# Substitutions in a minibinder against an anti-sigma factor antagonist

The target is an anti-sigma factor antagonist from Rubrobacter xylanophilus, or possibly one domain of it. The site spans helices and adjoining loops, where hydrophobic side chains lie among polar and charged ones. All structures and outcomes described here are computed estimates, not measurements.

Target sequence: MGILKVREEPGEVVVVGCEPGTALDAANSGELRERAGELLGRSSNLVFDMGGVTFLDSSAIGALVGLMRAARESGGDVRLARVGRDVRTIFELTRLDSVFGIYPSVAEAVRSFTESPGR

Starting binder, 63 residues: SMNLIEVARRLKEARESGDKEEIEELAEEFKEVVEKSGSGDPEFERRVKAYSDRLIEYARKNR

Computed backbone of the complex, before any changes:
Amino acid sequence: MGILKVREEPGEVVVVGCEPGTALDAANSGELRERAGELLGRSSNLVFDMGGVTFLDSSAIGALVGLMRAARESGGDVRLARVGRDVRTIFELTRLDSVFGIYPSVAEAVRSFTESPGR
Amino acid sequence: SMNLIEVARRLKEARESGDKEEIEELAEEFKEVVEKSGSGDPEFERRVKAYSDRLIEYARKNR
């Protein structure tokens, strides 16, 4: 059993999250890379819920960027919810906050697809 | 050595305080941490390098 929790939302959005207290790192971010095809087969409009993530390294960021790139190639997008301050800082320093749509809540991230559908 | 979260936090704080010696040290560490752990994503690595190199250049100027 992996660390990812996947659920479908109305409007053809898939929400991906982690167990609370997860350190998303090189030891487990491979699951995201391995399951990308499955997730995108369900929907190309994905929300990654960061609320369970207490730590994140460069391997995890690379996996998220890779998933976003693949979603956009399929006509959708990956949007992030509940990004903590420390992770937000990394994104701001590298300007990834201008690349990812980031939302305070999962509900807002899901709703964002109605307002700004992926391409 | 520091993890990615610690480096990013300290680098932001060093920028805000204007401590150029610390900025240079932390910017080098930021590149090293990402290179050592391997992101698997060339774009993220390029963004880290670009940001860090600009800060190193800034820190060395007028020292």

The binder's first helix lies against target Phe55 and Ile90. Its second helix and the following loop meet target Ser58, and its third helix runs along target Leu93 to Leu96. Each trial modifies the parent sequence, meaning the best design up to that point, and is compared with it.

## 1. N3T

When N3T is applied, predicted binding should persist essentially unchanged. Binder Asn3, just ahead of the first helix, rests against target Phe55, and threonine does the same. Nearby, binder Ile5 loses contact with target Val87 and Ile90 at no evident cost. Either small polar side chain appears adequate, and the parent sequence is kept.

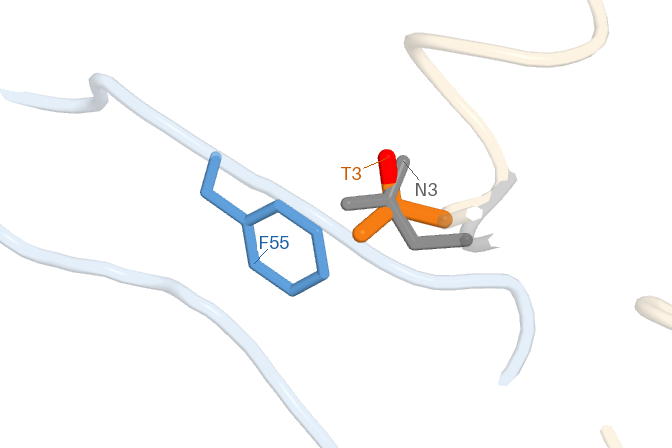
N3T, with the old side chain in gray, the new one in orange and target Phe55 in blue. Dashes in these pictures mark polar contacts in a single prediction; a bond that most other predictions lack is treated as absent in the text.

## 2. I5M and R47Q

Against the target, the variant carrying I5M and R47Q is predicted to perform worse than the parent sequence. In the first helix, Met5 keeps the contacts of isoleucine and adds target Leu56. In the third, Arg47 hydrogen-bonds to the backbone of target Thr94 and Arg95, whereas Gln47 here only grazes Thr94. Binder Asp41 also leaves target Gly62, and binder Phe44 leaves target Ile90. The loss cannot be assigned to either substitution alone, and neither is carried forward.

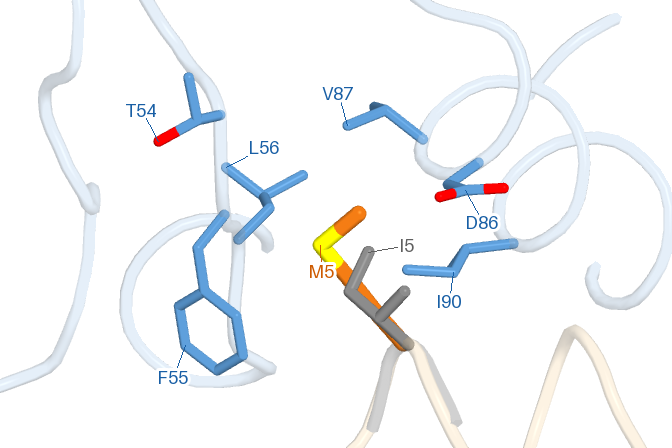
I5M beside target Phe55, Leu56, Asp86, Val87 and Ile90.

## 3. P42E

With P42E, computed affinity for the target will probably stay put. Neither proline nor glutamate makes a lasting target contact from this position early in the third helix, which may explain why so different a side chain is tolerated. The parent sequence stands.

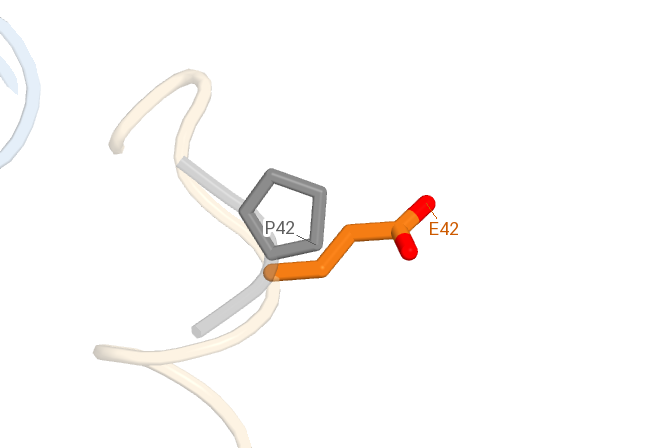
P42E, with no target residue near enough to be drawn.

## 4. N3D and F44Y

The predicted effect of N3D with F44Y is an impairment. Binder Asp3 still rests on target Phe55. Binder Phe44, in the third helix, sits among target Ser58, Ile61, Ile90, Thr94 and Leu96; tyrosine gains a hydrogen bond to Ser58 but gives up Ile90 and Thr94. A hydroxyl may suit this largely nonpolar patch poorly, although the new charge at binder position 3 could also contribute. Both substitutions are discarded.

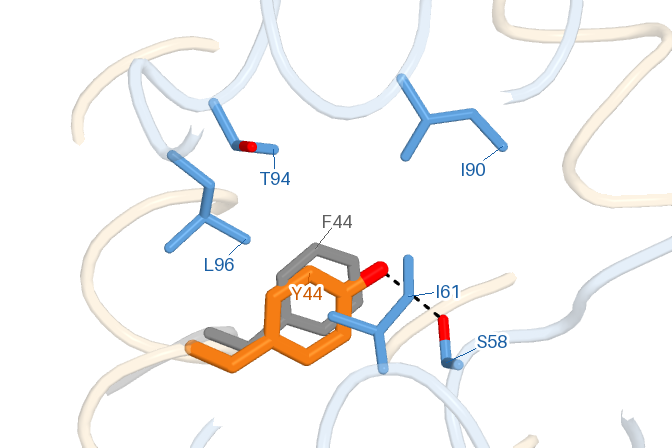
F44Y among target Ser58, Ile61, Ile90, Thr94 and Leu96.

## 5. L4M

Once L4M is made, the binder is expected to grip the target more loosely than the parent sequence does. Leu4, in the first helix, touches target Asp57, Ser58 and Ile90, and methionine loses Ser58. Binder Phe30 shifts from target Thr94 to Ile90, and the backbone hydrogen bond from binder Ser39 to target Arg33 disappears. Branched leucine seems to seat this region better than a flexible, unbranched chain, and it is retained.

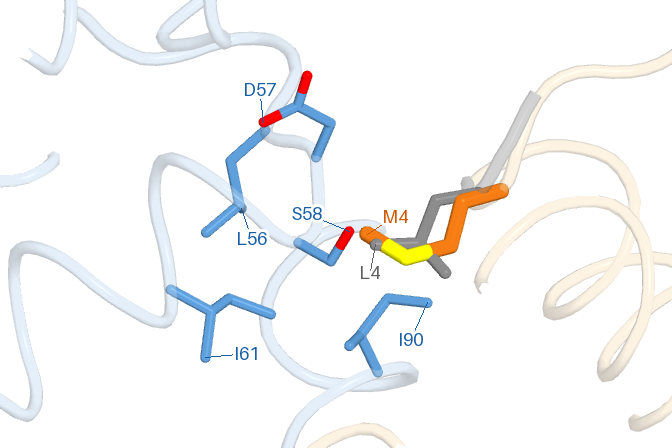
L4M beside target Leu56, Asp57, Ser58, Ile61 and Ile90.

## 6. R9Q and G38I

Relative to the parent sequence, R9Q with G38I weakens the modelled association. In the first helix, Arg9 only brushes target Asp86, while glutamine hydrogen-bonds to Asp86 and Thr89. Ile38, replacing a loop glycine with no stable contact, just reaches target Ser59, to which binder Ser37 gains a hydrogen bond. Binder Ile5, however, loses target Val87 and Ile90. Strain from a branched residue in the loop could outweigh the added hydrogen bonds, but the two substitutions are not separated. Neither is kept.

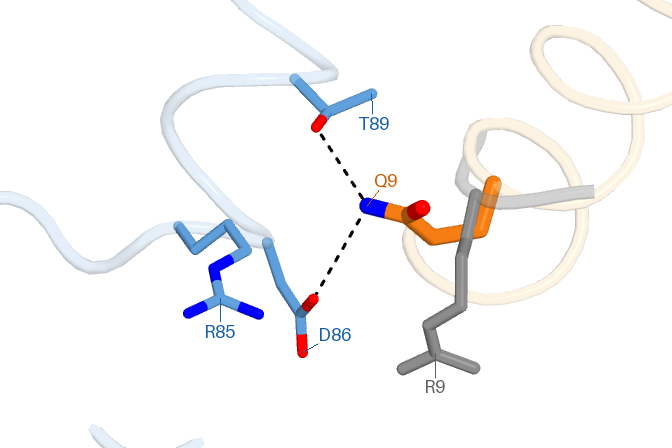
R9Q near target Arg85, Asp86 and Thr89.

## 7. R9M and F44Y

When R9M and F44Y are applied, predicted binding should weaken sharply. The variant cannot be placed reliably on the target, so no new contacts are available to explain the result. F44Y also appears in trial 4, which casts suspicion on its hydroxyl, though removing the charge of binder Arg9 may matter too. The parent sequence is unchanged.

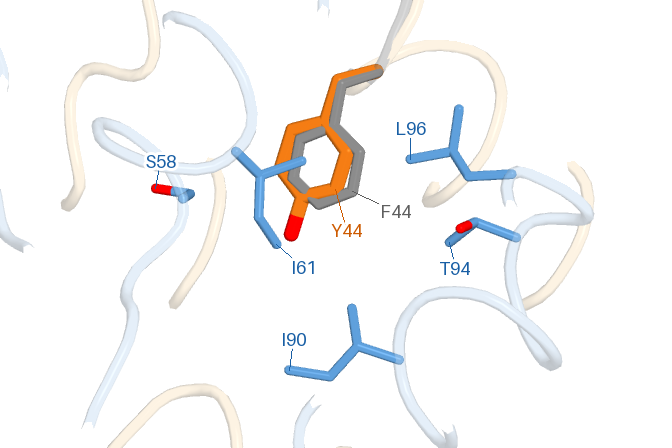
F44Y, with the variant overlaid on the parent pose, among target Ser58, Ile61, Ile90, Thr94 and Leu96.

## 8. D41P

The D41P variant is predicted to perform worse against the target than the parent sequence. Asp41, in the loop before the third helix, touches target Gly62 and Val65 and forms a salt bridge with Arg69. Proline keeps only Gly62, and binder Ser39 loses its backbone hydrogen bond to target Arg33. Proline restricts the backbone and lacks an amide hydrogen, so it plausibly distorts the loop. It is not adopted.

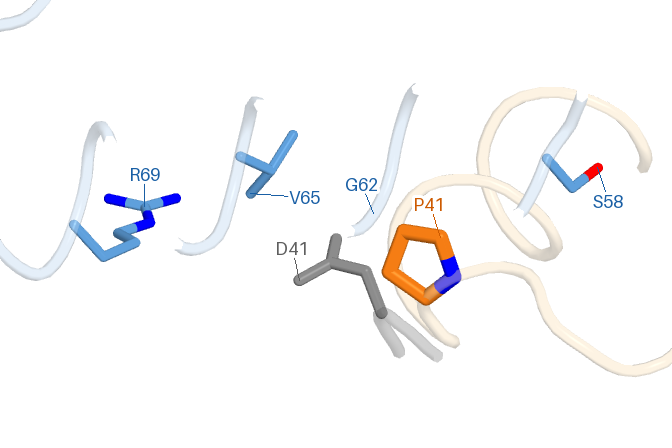
D41P near target Ser58, Gly62, Val65 and Arg69.

## 9. R9Y and K12L

With R9Y and K12L, computed affinity will probably fall steeply. In the parent sequence, Lys12 lies against target Thr89 and pairs with Glu92, while binder Arg9 is close to target Asp86. The variant has no dependable bound arrangement. Removing both positive charges from this part of the first helix may spoil its match to an acidic stretch of the target. Both substitutions are dropped.

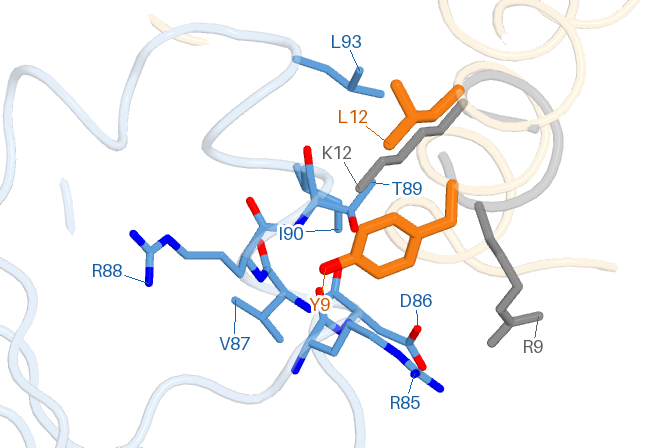
R9Y and K12L, overlaid on the parent pose, beside target Arg85 to Ile90 and Leu93.

## 10. R47F

The predicted effect of R47F is a severe impairment. Binder Arg47 lies along target Thr94 and Leu96 and hydrogen-bonds to the backbone there. No reliable complex emerges with phenylalanine, but a reasonable inference is that a rigid ring with no hydrogen-bond donor fits poorly against exposed backbone. The parent sequence is retained.

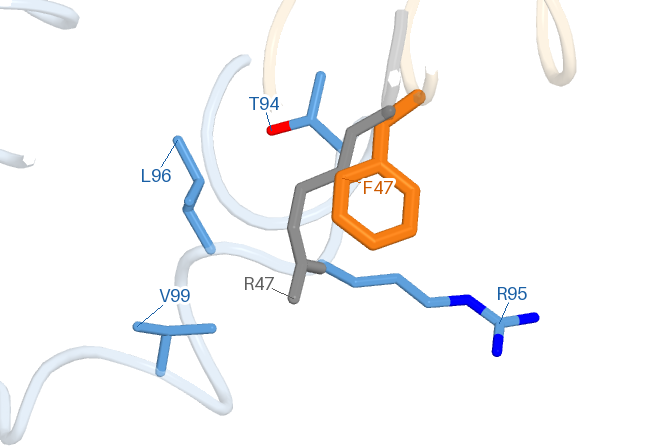
R47F beside target Thr94, Arg95, Leu96 and Val99.

## 11. F30G and V34L

Once F30G and V34L are made, the binder is expected to hold the target far more loosely. Both positions are in the second helix, where Phe30 meets target Thr94 and Val34 meets target Ser58. The variant's placement is too uncertain to assign contacts. Glycine removes a large hydrophobic side chain and tends to destabilize helices, while leucine adds bulk, so either could disturb the fold or the interface. Neither is carried forward.

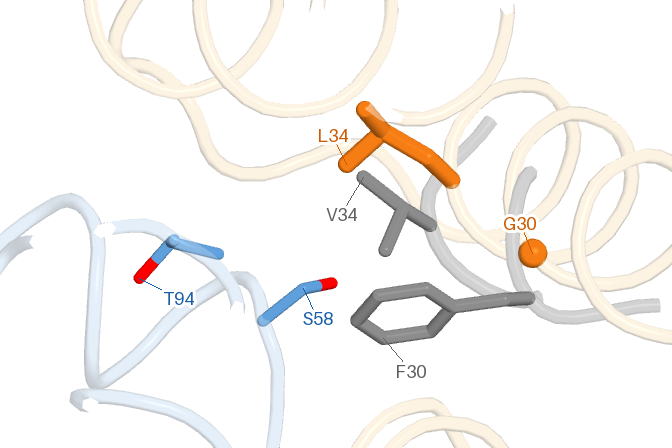
F30G and V34L with target Ser58 and Thr94.

## 12. A8T

Relative to the parent sequence, A8T leaves the modelled association about the same. Ala8, in the first helix, touches target Ile90, and threonine reaches Leu93 as well. The added contact may be offset by placing a hydroxyl near nonpolar residues, or by threonine's lower preference for helices. Alanine stays.

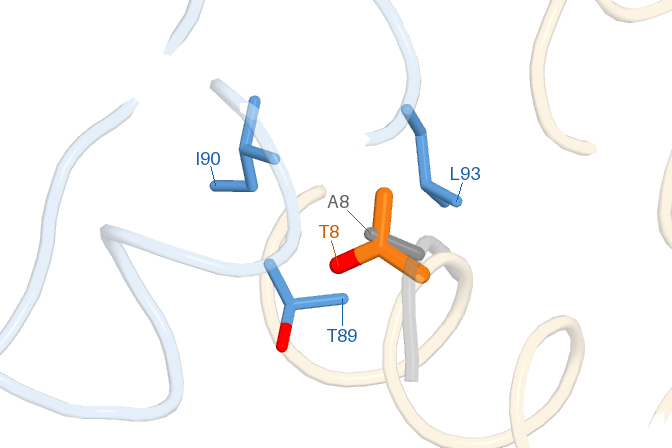
A8T beside target Thr89, Ile90 and Leu93.

## 13. D41S

When D41S is applied, predicted binding should strengthen. Serine keeps the loop against target Gly62 but gives up Val65 and the salt bridge to Arg69. Binder Glu43 takes over the contact with target Val65, and binder Arg47 now lies near target Arg69, a potentially repulsive pairing.

Proline in trial 8 loses the same direct contacts with the opposite outcome. The difference may be that serine leaves the loop free to adjust while preserving the hydrogen bond from binder Ser39 to target Arg33. This variant becomes the parent sequence.

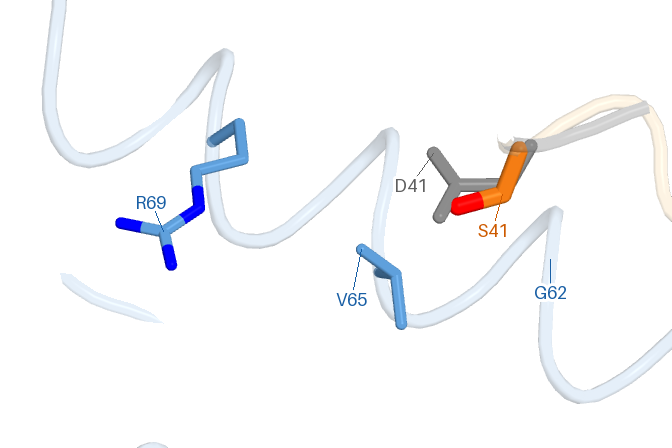
D41S near target Gly62, Val65 and Arg69.

## 14. G38Q and E43T

Against the target, the variant with G38Q and E43T is predicted to fare worse than the parent sequence. Glu43, in the third helix, rests on target Val65 and forms a salt bridge with Arg69; the shorter, neutral threonine offers only a hydrogen bond to Arg69. In the loop, Gln38 merely skims target Ser59, much as glycine does. Binder Arg47 is no longer close to target Arg69, but this apparently does not make up for losing glutamate, glycine or both. Neither substitution is kept.

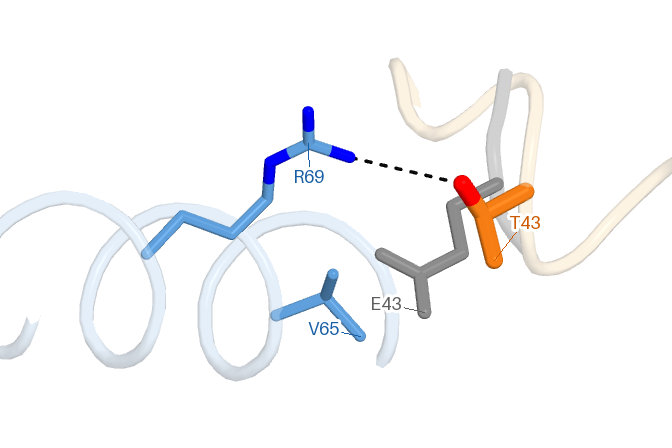
E43T beside target Val65 and Arg69.

## 15. R47Q and L55Y

With R47Q and L55Y, computed affinity will probably increase. Both lie in the third helix. Gln47 keeps the hydrogen bond to the backbone of target Thr94 and, while losing Leu96, removes the like charge near target Arg69. Binder Leu55 has no persistent target contact, whereas tyrosine lies against target Leu93 and hydrogen-bonds to its backbone. Binder Leu11 also gains target Leu93, and binder Tyr51 moves from that residue to target Thr94 and Arg95.

Charge relief and wider coverage are both plausible causes, and neither is isolated. Both substitutions join D41S in the parent sequence.

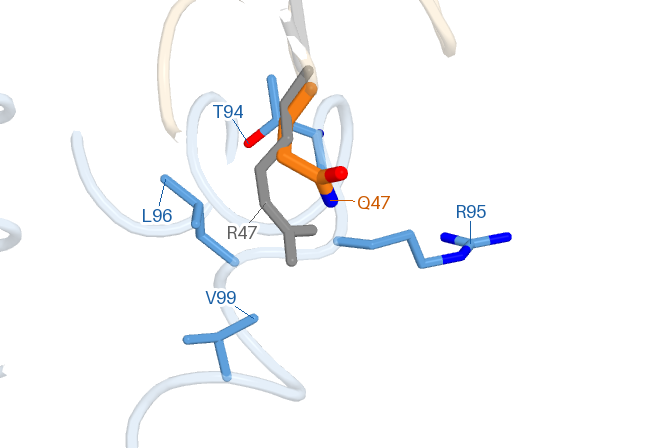
R47Q beside target Thr94, Arg95, Leu96 and Val99.

## 16. I5M and K31I

For I5M with K31I, the prediction is a large impairment. Binder Met5 again adds target Leu56 to its existing contacts, and position 31, in the second helix, makes no sustained contact as either lysine or isoleucine. Binder Glu43 loses target Val65, but the contacts do not account for so large a decline. I5M is shared with trial 2 and is therefore suspect, though never tested alone. Neither substitution is adopted.

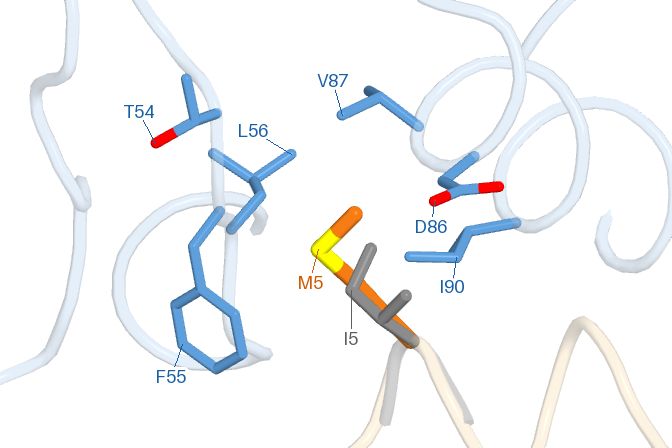
I5M with target Phe55, Leu56, Asp86, Val87 and Ile90.

## Final design and what the target favors

The best design comes from trial 15. It carries D41S, R47Q and L55Y and is predicted to bind better than the starting binder, with a confidently modelled interface.

Final sequence: SMNLIEVARRLKEARESGDKEEIEELAEEFKEVVEKSGSGSPEFERQVKAYSDRYIEYARKNR

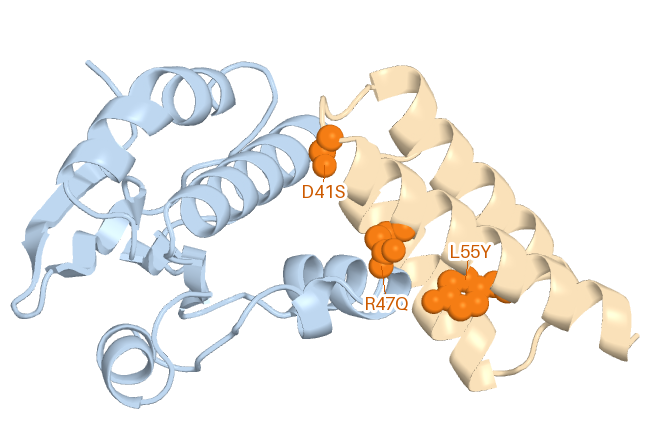
The final complex, with the target in pale blue, the binder in pale orange and the side chains changed from the start as orange spheres.

The predictions favor a hydrophobic center in which binder Leu4, Ile5, Ala8 and Phe44 gather around target Ile90, with binder Leu11 and Phe30 covering target Leu93. Binder Tyr51 and Tyr55 extend this surface along target Leu93 to Arg95. At binder position 47, they favor a hydrogen-bond donor for the target backbone, with neutral glutamine preferred in the company of Ser41 and Tyr55.

Around this center, the favored design keeps Gly38 and a small polar Ser41 in the loop, with binder Ser37 and Ser39 hydrogen-bonded to target Ser58 and Arg33, respectively. It also pairs opposite charges: binder Glu43 with target Arg69, and binder Arg9 with target Asp86. Binder positions 3 and 8 tolerate threonine, and position 42 tolerates glutamate.

The predictions directly disfavor methionine at binder position 4, proline at 41 and phenylalanine at 47. With less certainty, because the substitutions come in pairs, they disfavor Met5, Tyr44, larger residues at 38, glycine at 30 and the joint loss of Arg9 and Lys12. An added contact or hydrogen bond is not by itself a dependable sign of better predicted binding.